Researcher: An arginine stands out beside a patch of alanine and leucine on the helices of our target, a tetratricopeptide repeat protein from Halorhodospira sp. 9622.

The target sequence is: ADRHPRSAKVAHALGSIAEKRERWPEAAEHLQQALDRGSSSAQVHTQLAQVQRRLENLEAVEQHLAQALAERGDFAPARILQARIRRDAGRVDEAVELLDGVIERDPENVSA

The starting nanobody, numbered sequentially rather than by an antibody scheme, is: QVQLQESGGGLVQAGGSLRLSCAASGRIDGKLMDAWFRQTPGKEREFVAAIFWSDGRTLYADSVKGRLTISRGNAKNTVSLQMNVLKPDDTAVYYCAAEILTGRIFGFYWGQGTQVTVSS

Here is the predicted structure of the unmutated complex.
Amino acid sequence: ADRHPRSAKVAHALGSIAEKRERWPEAAEHLQQALDRGSSSAQVHTQLAQVQRRLENLEAVEQHLAQALAERGDFAPARILQARIRRDAGRVDEAVELLDGVIERDPENVSA
Amino acid sequence: QVQLQESGGGLVQAGGSLRLSCAASGRIDGKLMDAWFRQTPGKEREFVAAIFWSDGRTLYADSVKGRLTISRGNAKNTVSLQMNVLKPDDTAVYYCAAEILTGRIFGFYWGQGTQVTVSS
């Protein structure tokens, strides 16, 4: 498949803008295009997970989180979302341990 | 400290079946999830399937739903991927992976990979 780095950067930017404007389906489409065009990163996968959470596509959330953490295991935004999902599923002890790890590495992370 | 080893790969004709296994050793008490990924040359590792240890819930990529089944033993040291109705597009190196949280240390661990080749 063709890789188009400039097109991937544009798609990522459009996806991020759509996400900021809370246009979730548009954000998901653009962010997926960024992945398809070669912009694979923990950041893009985490953004997709957050967008898919807003779309209530929980399987997609977990798939993108797994991919993000596979690429960068200590990526705080992915770990924070992972913890939120664990807490919502009633696995509070796991959520606390995940957040403790994020806070220890970055004490200024107030969202943890 | 954590070691994962895949087995069960090989060559199979389209429509055939294979069963992959992953053996885990080391500090695995805090294991949260086992997963399978696959990779073809020039592409990123692609999610295939996962199983969560807390509740046994499974998760599958759309491209493999209904054909591949992840399962686990009672102990956290073994996970399997049953692969049915294989297609040439399933040809890849398959990696097992595990997410393990020990105290406050995050870990995402990988096996060395096993080749699966599906011929037409």

Modeller: That is the target's Arg79, which faces the binder's CDR3. Every structure and binding effect here is computed rather than measured.

Researcher: If we make R57L in CDR2, do we lose affinity?

Modeller: Yes, predicted affinity falls sharply. The binder's Arg57 forms a salt bridge with the target's Glu62, despite the nearby positive charge of target Arg91. Leucine cannot pair that way, but the candidate has no reliable docking, so the cause is uncertain. The start remains the running best.

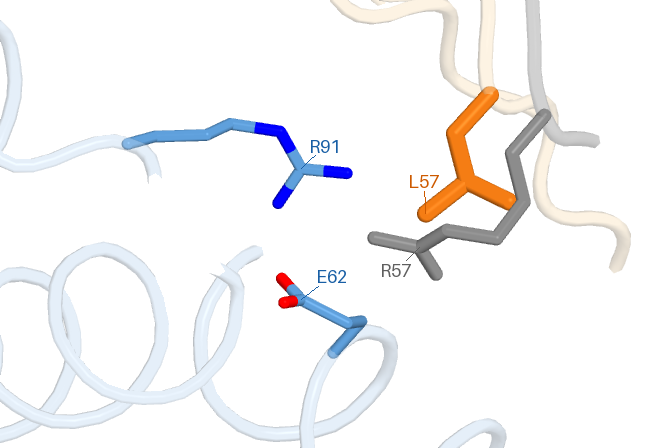
R57L near target Glu62 and Arg91, with the old side chain gray, the new one orange and target residues blue. Dashes in these pictures mark polar contacts in a single prediction; the text counts only contacts that most of the models share.

Researcher: Is L32Y, in CDR1, bad news for binding?

Modeller: No, it is predicted to be good news. Leucine only grazes the target's Glu94, whereas tyrosine lies against its Arg86, and aromatic rings often suit arginine's flat end. The binder's Arg57 loses its salt bridge, so that pairing looks dispensable. This becomes the running best.

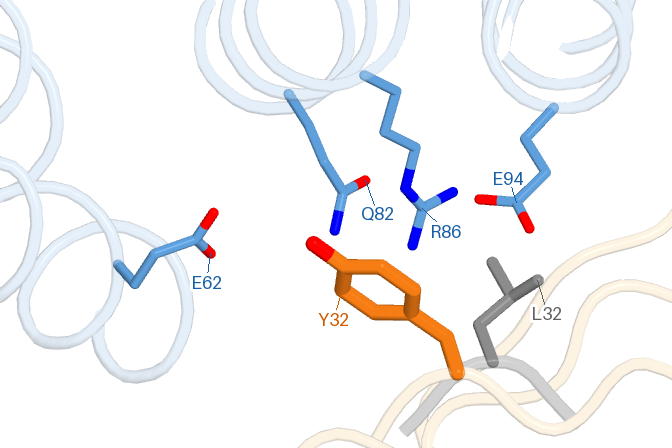
L32Y with target Glu62, Gln82, Arg86 and Glu94.

Researcher: What's the verdict on F106W, in CDR3?

Modeller: Neutral, with predicted binding about the same. Phenylalanine nestles among the target's Arg79, Leu98, Gly101 and Arg105. Tryptophan leaves Arg79 and Gly101 but hydrogen-bonds to target Glu97, perhaps an even trade. Phenylalanine stays.

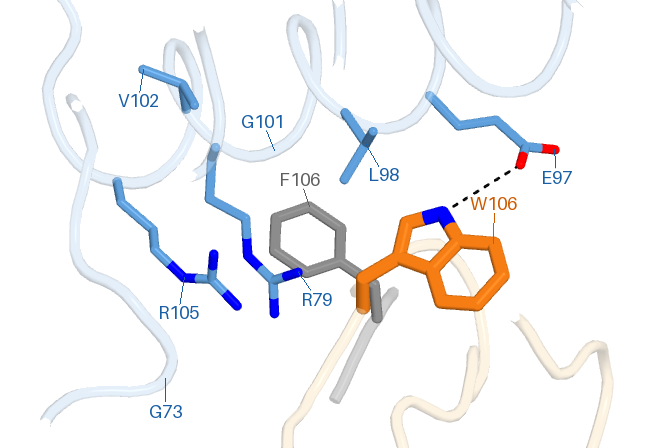
F106W with target Arg79, Glu97, Leu98, Gly101 and Arg105.

Researcher: What consequence does L59Y, in CDR2, have?

Modeller: Predicted binding becomes much weaker. The binder's leucine fits against the target's Glu59, Glu62 and Gln63. A long, rigid tyrosine may crowd that helix, though no trustworthy pose emerges to show it. Leucine stays.

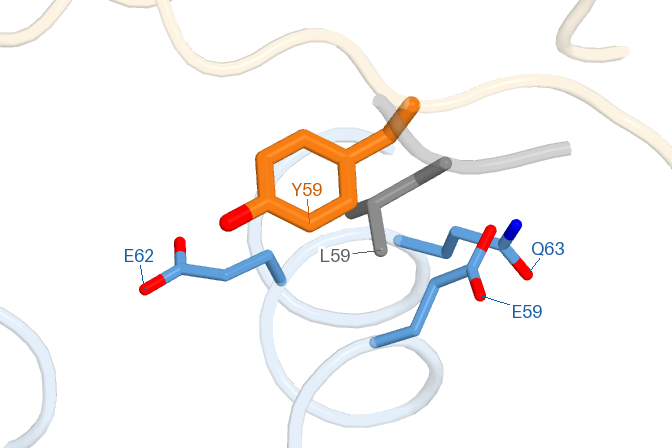
L59Y with target Glu59, Glu62 and Gln63.

Researcher: Does Y32F cost affinity?

Modeller: No, predicted affinity is kept. Phenylalanine still meets the target's Arg86 and also touches its Glu94, suggesting the ring matters more than the hydroxyl. With no clear gain, tyrosine stays.

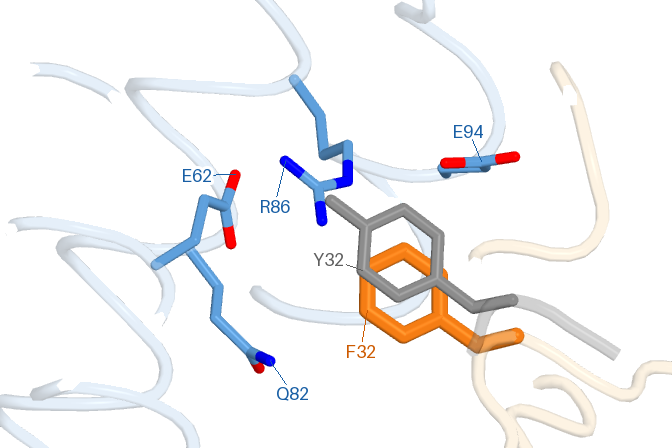
Y32F with target Glu62, Gln82, Arg86 and Glu94.

Researcher: Is G30R/I105Q bad news?

Modeller: No, the prediction improves. In CDR1, glycine makes no lasting contact, while arginine forms a salt bridge with the target's Glu97. The binder's position 105, in CDR3, has no stable partner before or after. The bridge is a plausible cause, but neither substitution is isolated here. Both enter the running best.

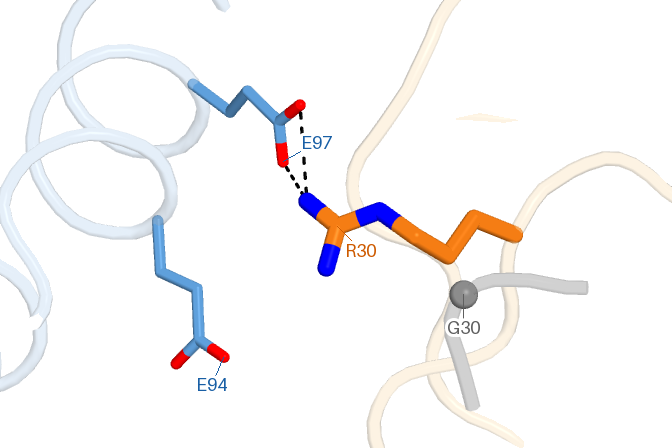
G30R with target Glu94 and Glu97.

Researcher: What's the verdict on T102I, in CDR3?

Modeller: Neutral in the prediction. Neither threonine nor isoleucine settles against the target. Elsewhere the binder's Leu101 loses contacts and its Phe108 gains contact with target Ala70, with little net effect. Threonine stays.

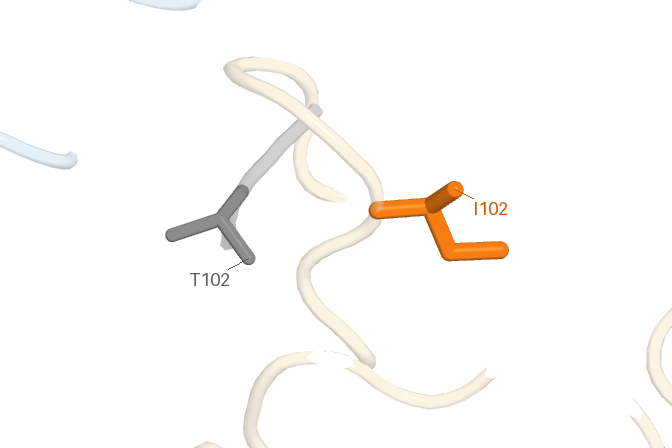
T102I, with the old binder laid onto the new pose and no target residue close enough to draw.

Researcher: What does L101R, also in CDR3, do to binding?

Modeller: Modelled binding weakens. Leucine rests on the target's Glu94 and Leu98, whereas arginine turns to its Glu97, hydrogen-bonding to the backbone. The binder's Tyr32 also leaves target Arg86. The new bond apparently cannot repay those losses, so leucine stays.

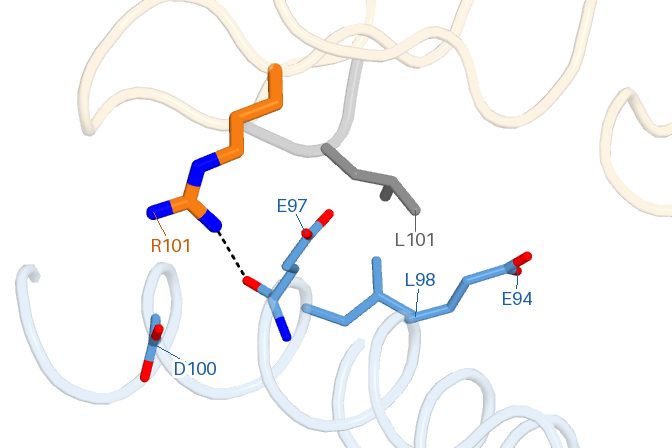
L101R with target Glu94, Glu97, Leu98 and Asp100.

Researcher: If we make Y32F with the binder's Arg30 in place, do we lose affinity?

Modeller: No, it is expected to hold. Tyrosine now hydrogen-bonds to the target's Arg86 as well as leaning on it. Phenylalanine keeps only the ring contact, which seems sufficient. The running best is unchanged.

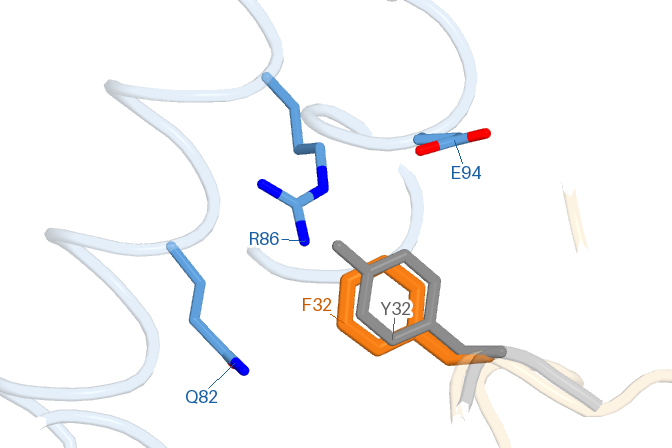
Y32F with target Gln82, Arg86 and Glu94.

Researcher: Is Y32D/G107E bad news?

Modeller: Yes, very bad in the prediction, with no dependable placement on the target. The binder loses its ring against target Arg86, and the CDR3 glycine that skims target Arg79 becomes larger and less flexible. Acids might seem to suit those arginines, but this pair does not, and either substitution could be responsible. Both are dropped.

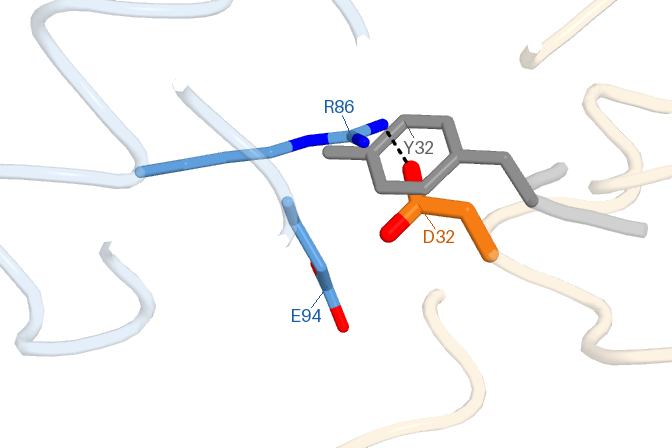
Y32D with target Arg86 and Glu94.

Researcher: What's the verdict on R30H?

Modeller: Unfavourable, with weaker predicted binding. Histidine, shorter and mostly uncharged, only brushes the target's Glu97 where arginine makes a salt bridge. The binder's Tyr32 also swings from target Arg86 to Glu97. This suggests a long, positive side chain is useful here, and arginine stays.

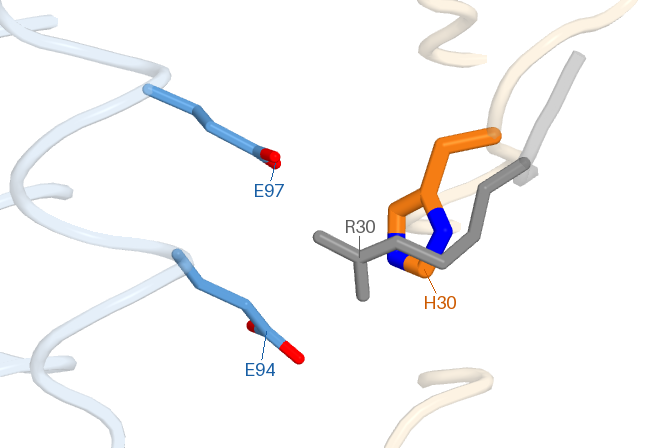
R30H with target Glu94 and Glu97.

Researcher: What consequence does T102F have?

Modeller: Predicted binding becomes stronger. Where threonine finds no partner, phenylalanine lies across the target's Glu94 and Glu97, probably on their carbon stems. Since isoleucine brings no gain, reach or flatness may matter more than greasiness alone. This is the new running best.

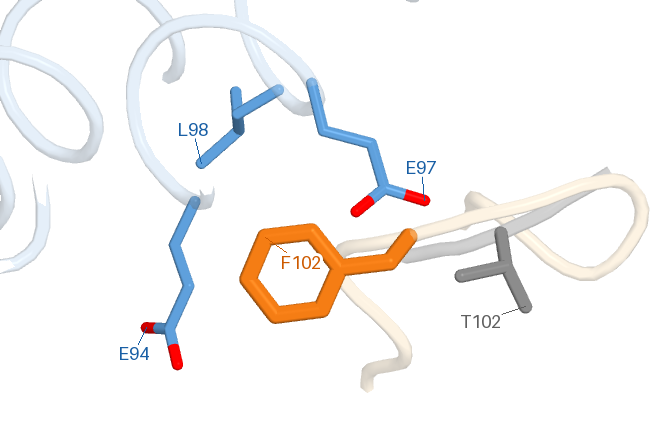
T102F with target Glu94, Glu97 and Leu98.

Researcher: Does F106W cost affinity alongside the binder's Phe102?

Modeller: Yes, computed affinity falls. Tryptophan abandons the target's Arg79, Gly101 and Arg105 for its Glu94 and Glu97, while the binder's Phe102 loses those same glutamates. The rings may compete for one surface, which could explain why this substitution is neutral with Thr102. Phe106 stays.

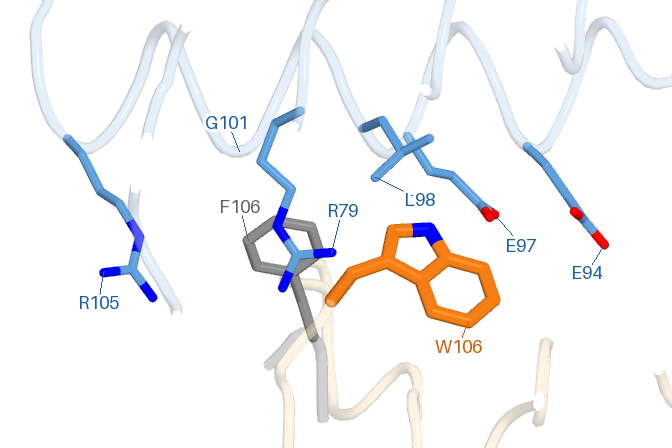
F106W with target Arg79, Glu94, Glu97, Leu98, Gly101 and Arg105.

Researcher: Is F108R, in CDR3, bad news?

Modeller: Yes, predicted binding is far weaker. Phenylalanine covers the target's Leu69. Arginine still touches it and hydrogen-bonds to the backbone of target Ala66, but the binder's Leu101 and Phe102 lose their hold. A charge probably sits poorly on this nonpolar patch, so phenylalanine stays.

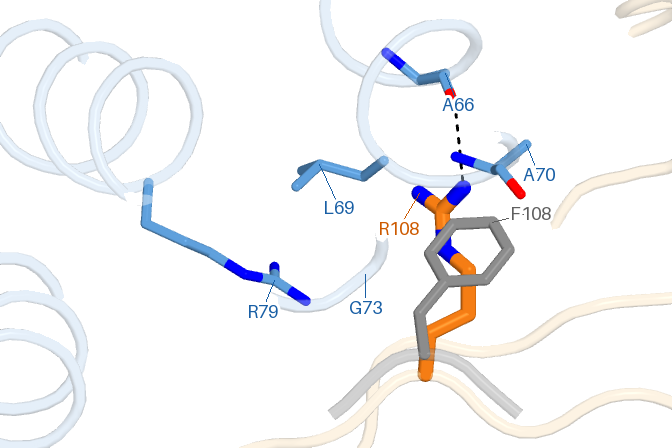
F108R with target Ala66, Leu69, Ala70, Gly73 and Arg79.

Researcher: What's the verdict on F52L, in CDR2?

Modeller: Neutral, as modelled. Both side chains rest against the target's Glu62, so a ring seems unnecessary. The binder's Leu101 and Phe102 lose contacts, perhaps offset by gains such as its Met33 meeting target Ala66. The running best keeps phenylalanine.

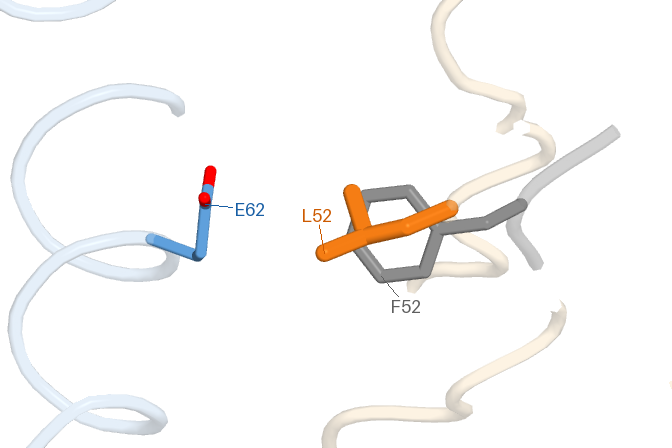
F52L with target Glu62.

Researcher: What does E99D, in CDR3, do to binding?

Modeller: It strengthens predicted binding. Both acids form a salt bridge with the target's Arg79 and a hydrogen bond with its Gln82, so the contacts do not explain the gain. The shorter aspartate may simply fit with less strain. It joins the running best.

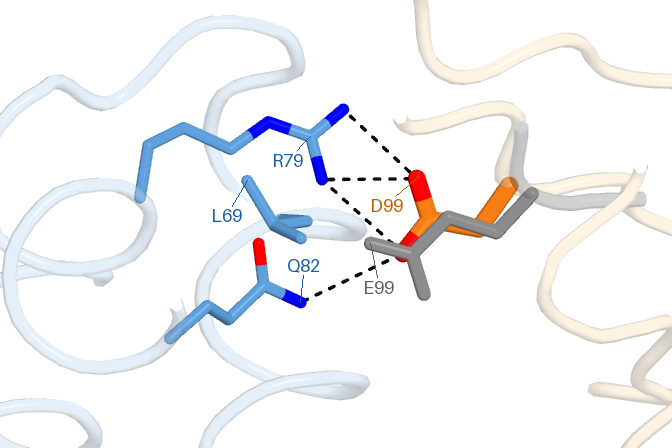
E99D with target Leu69, Arg79 and Gln82.

Researcher: If we make F106Y, do we lose affinity?

Modeller: Yes, predicted affinity drops. Tyrosine keeps the target's Gly101 and Arg105 but loses contact with its Arg79 and the backbone hydrogen bond involving Arg105. The hydroxyl may push the ring out of position. Phenylalanine stays.

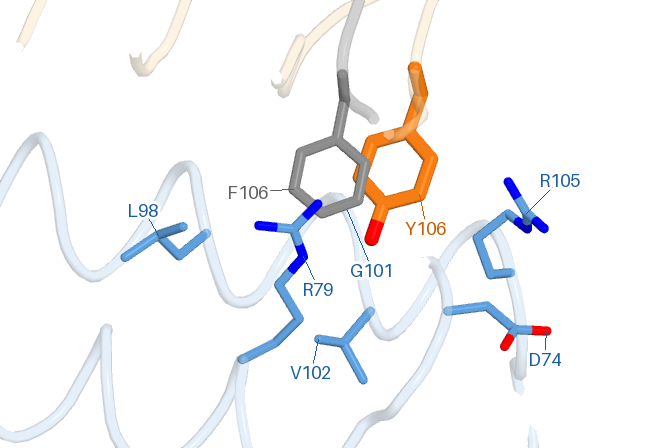
F106Y with target Arg79, Leu98, Gly101 and Arg105.

Researcher: Is M33A/F106W bad news?

Modeller: Yes, modelled binding is weaker. In CDR1, alanine gives up methionine's faint touch on the target's Ala66. Tryptophan keeps target Arg79 but trades Gly101 and Arg105 for Glu97 and Leu98, and the binder's Leu101 loses Leu98. That resembles tryptophan's earlier shifts, though alanine may contribute too. Neither is kept.

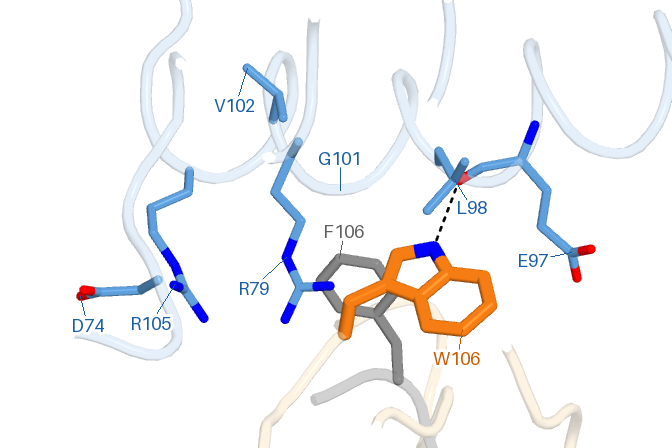
F106W with target Arg79, Glu97, Leu98, Gly101 and Arg105.

Researcher: Which design comes out best overall?

Modeller: The one carrying G30R/L32Y/E99D/T102F/I105Q. It is predicted to bind far better than the start, with moderate confidence in its interface.

Its sequence is: QVQLQESGGGLVQAGGSLRLSCAASGRIDRKYMDAWFRQTPGKEREFVAAIFWSDGRTLYADSVKGRLTISRGNAKNTVSLQMNVLKPDDTAVYYCAADILFGRQFGFYWGQGTQVTVSS

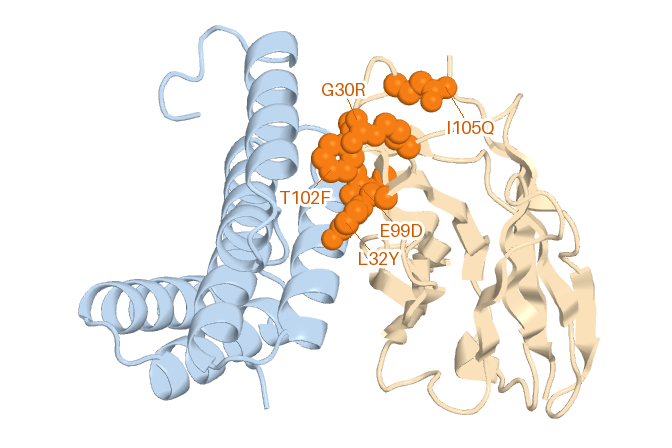
The final complex, with the target pale blue, the binder pale orange and side chains that differ from the start as orange spheres.

Researcher: So what does this target want from a binder?

Modeller: The predictions favour a short acid at binder position 99 for the target's Arg79 and Gln82, an aromatic ring at 32 for its Arg86, and arginine at 30 for its Glu97. In CDR3 they favour leucine at 101 on target Leu98, and phenylalanine at 102 over target Glu94 and Glu97, at 106 among target Arg79, Gly101 and Arg105, and at 108 on target Leu69.

The binder's framework Phe37, Phe47 and Trp110 cover the target helix from Gln63 to Ala70, although no candidate varies them. Nearby, binder position 52 accepts phenylalanine or leucine, while Leu59 and Arg57 are best retained, the latter for unclear reasons.

The predictions disfavour arginine at binder positions 101 and 108, histidine at 30, tyrosine at 59, paired acids at 32 and 107, and anything larger than phenylalanine at 106 once Phe102 is present.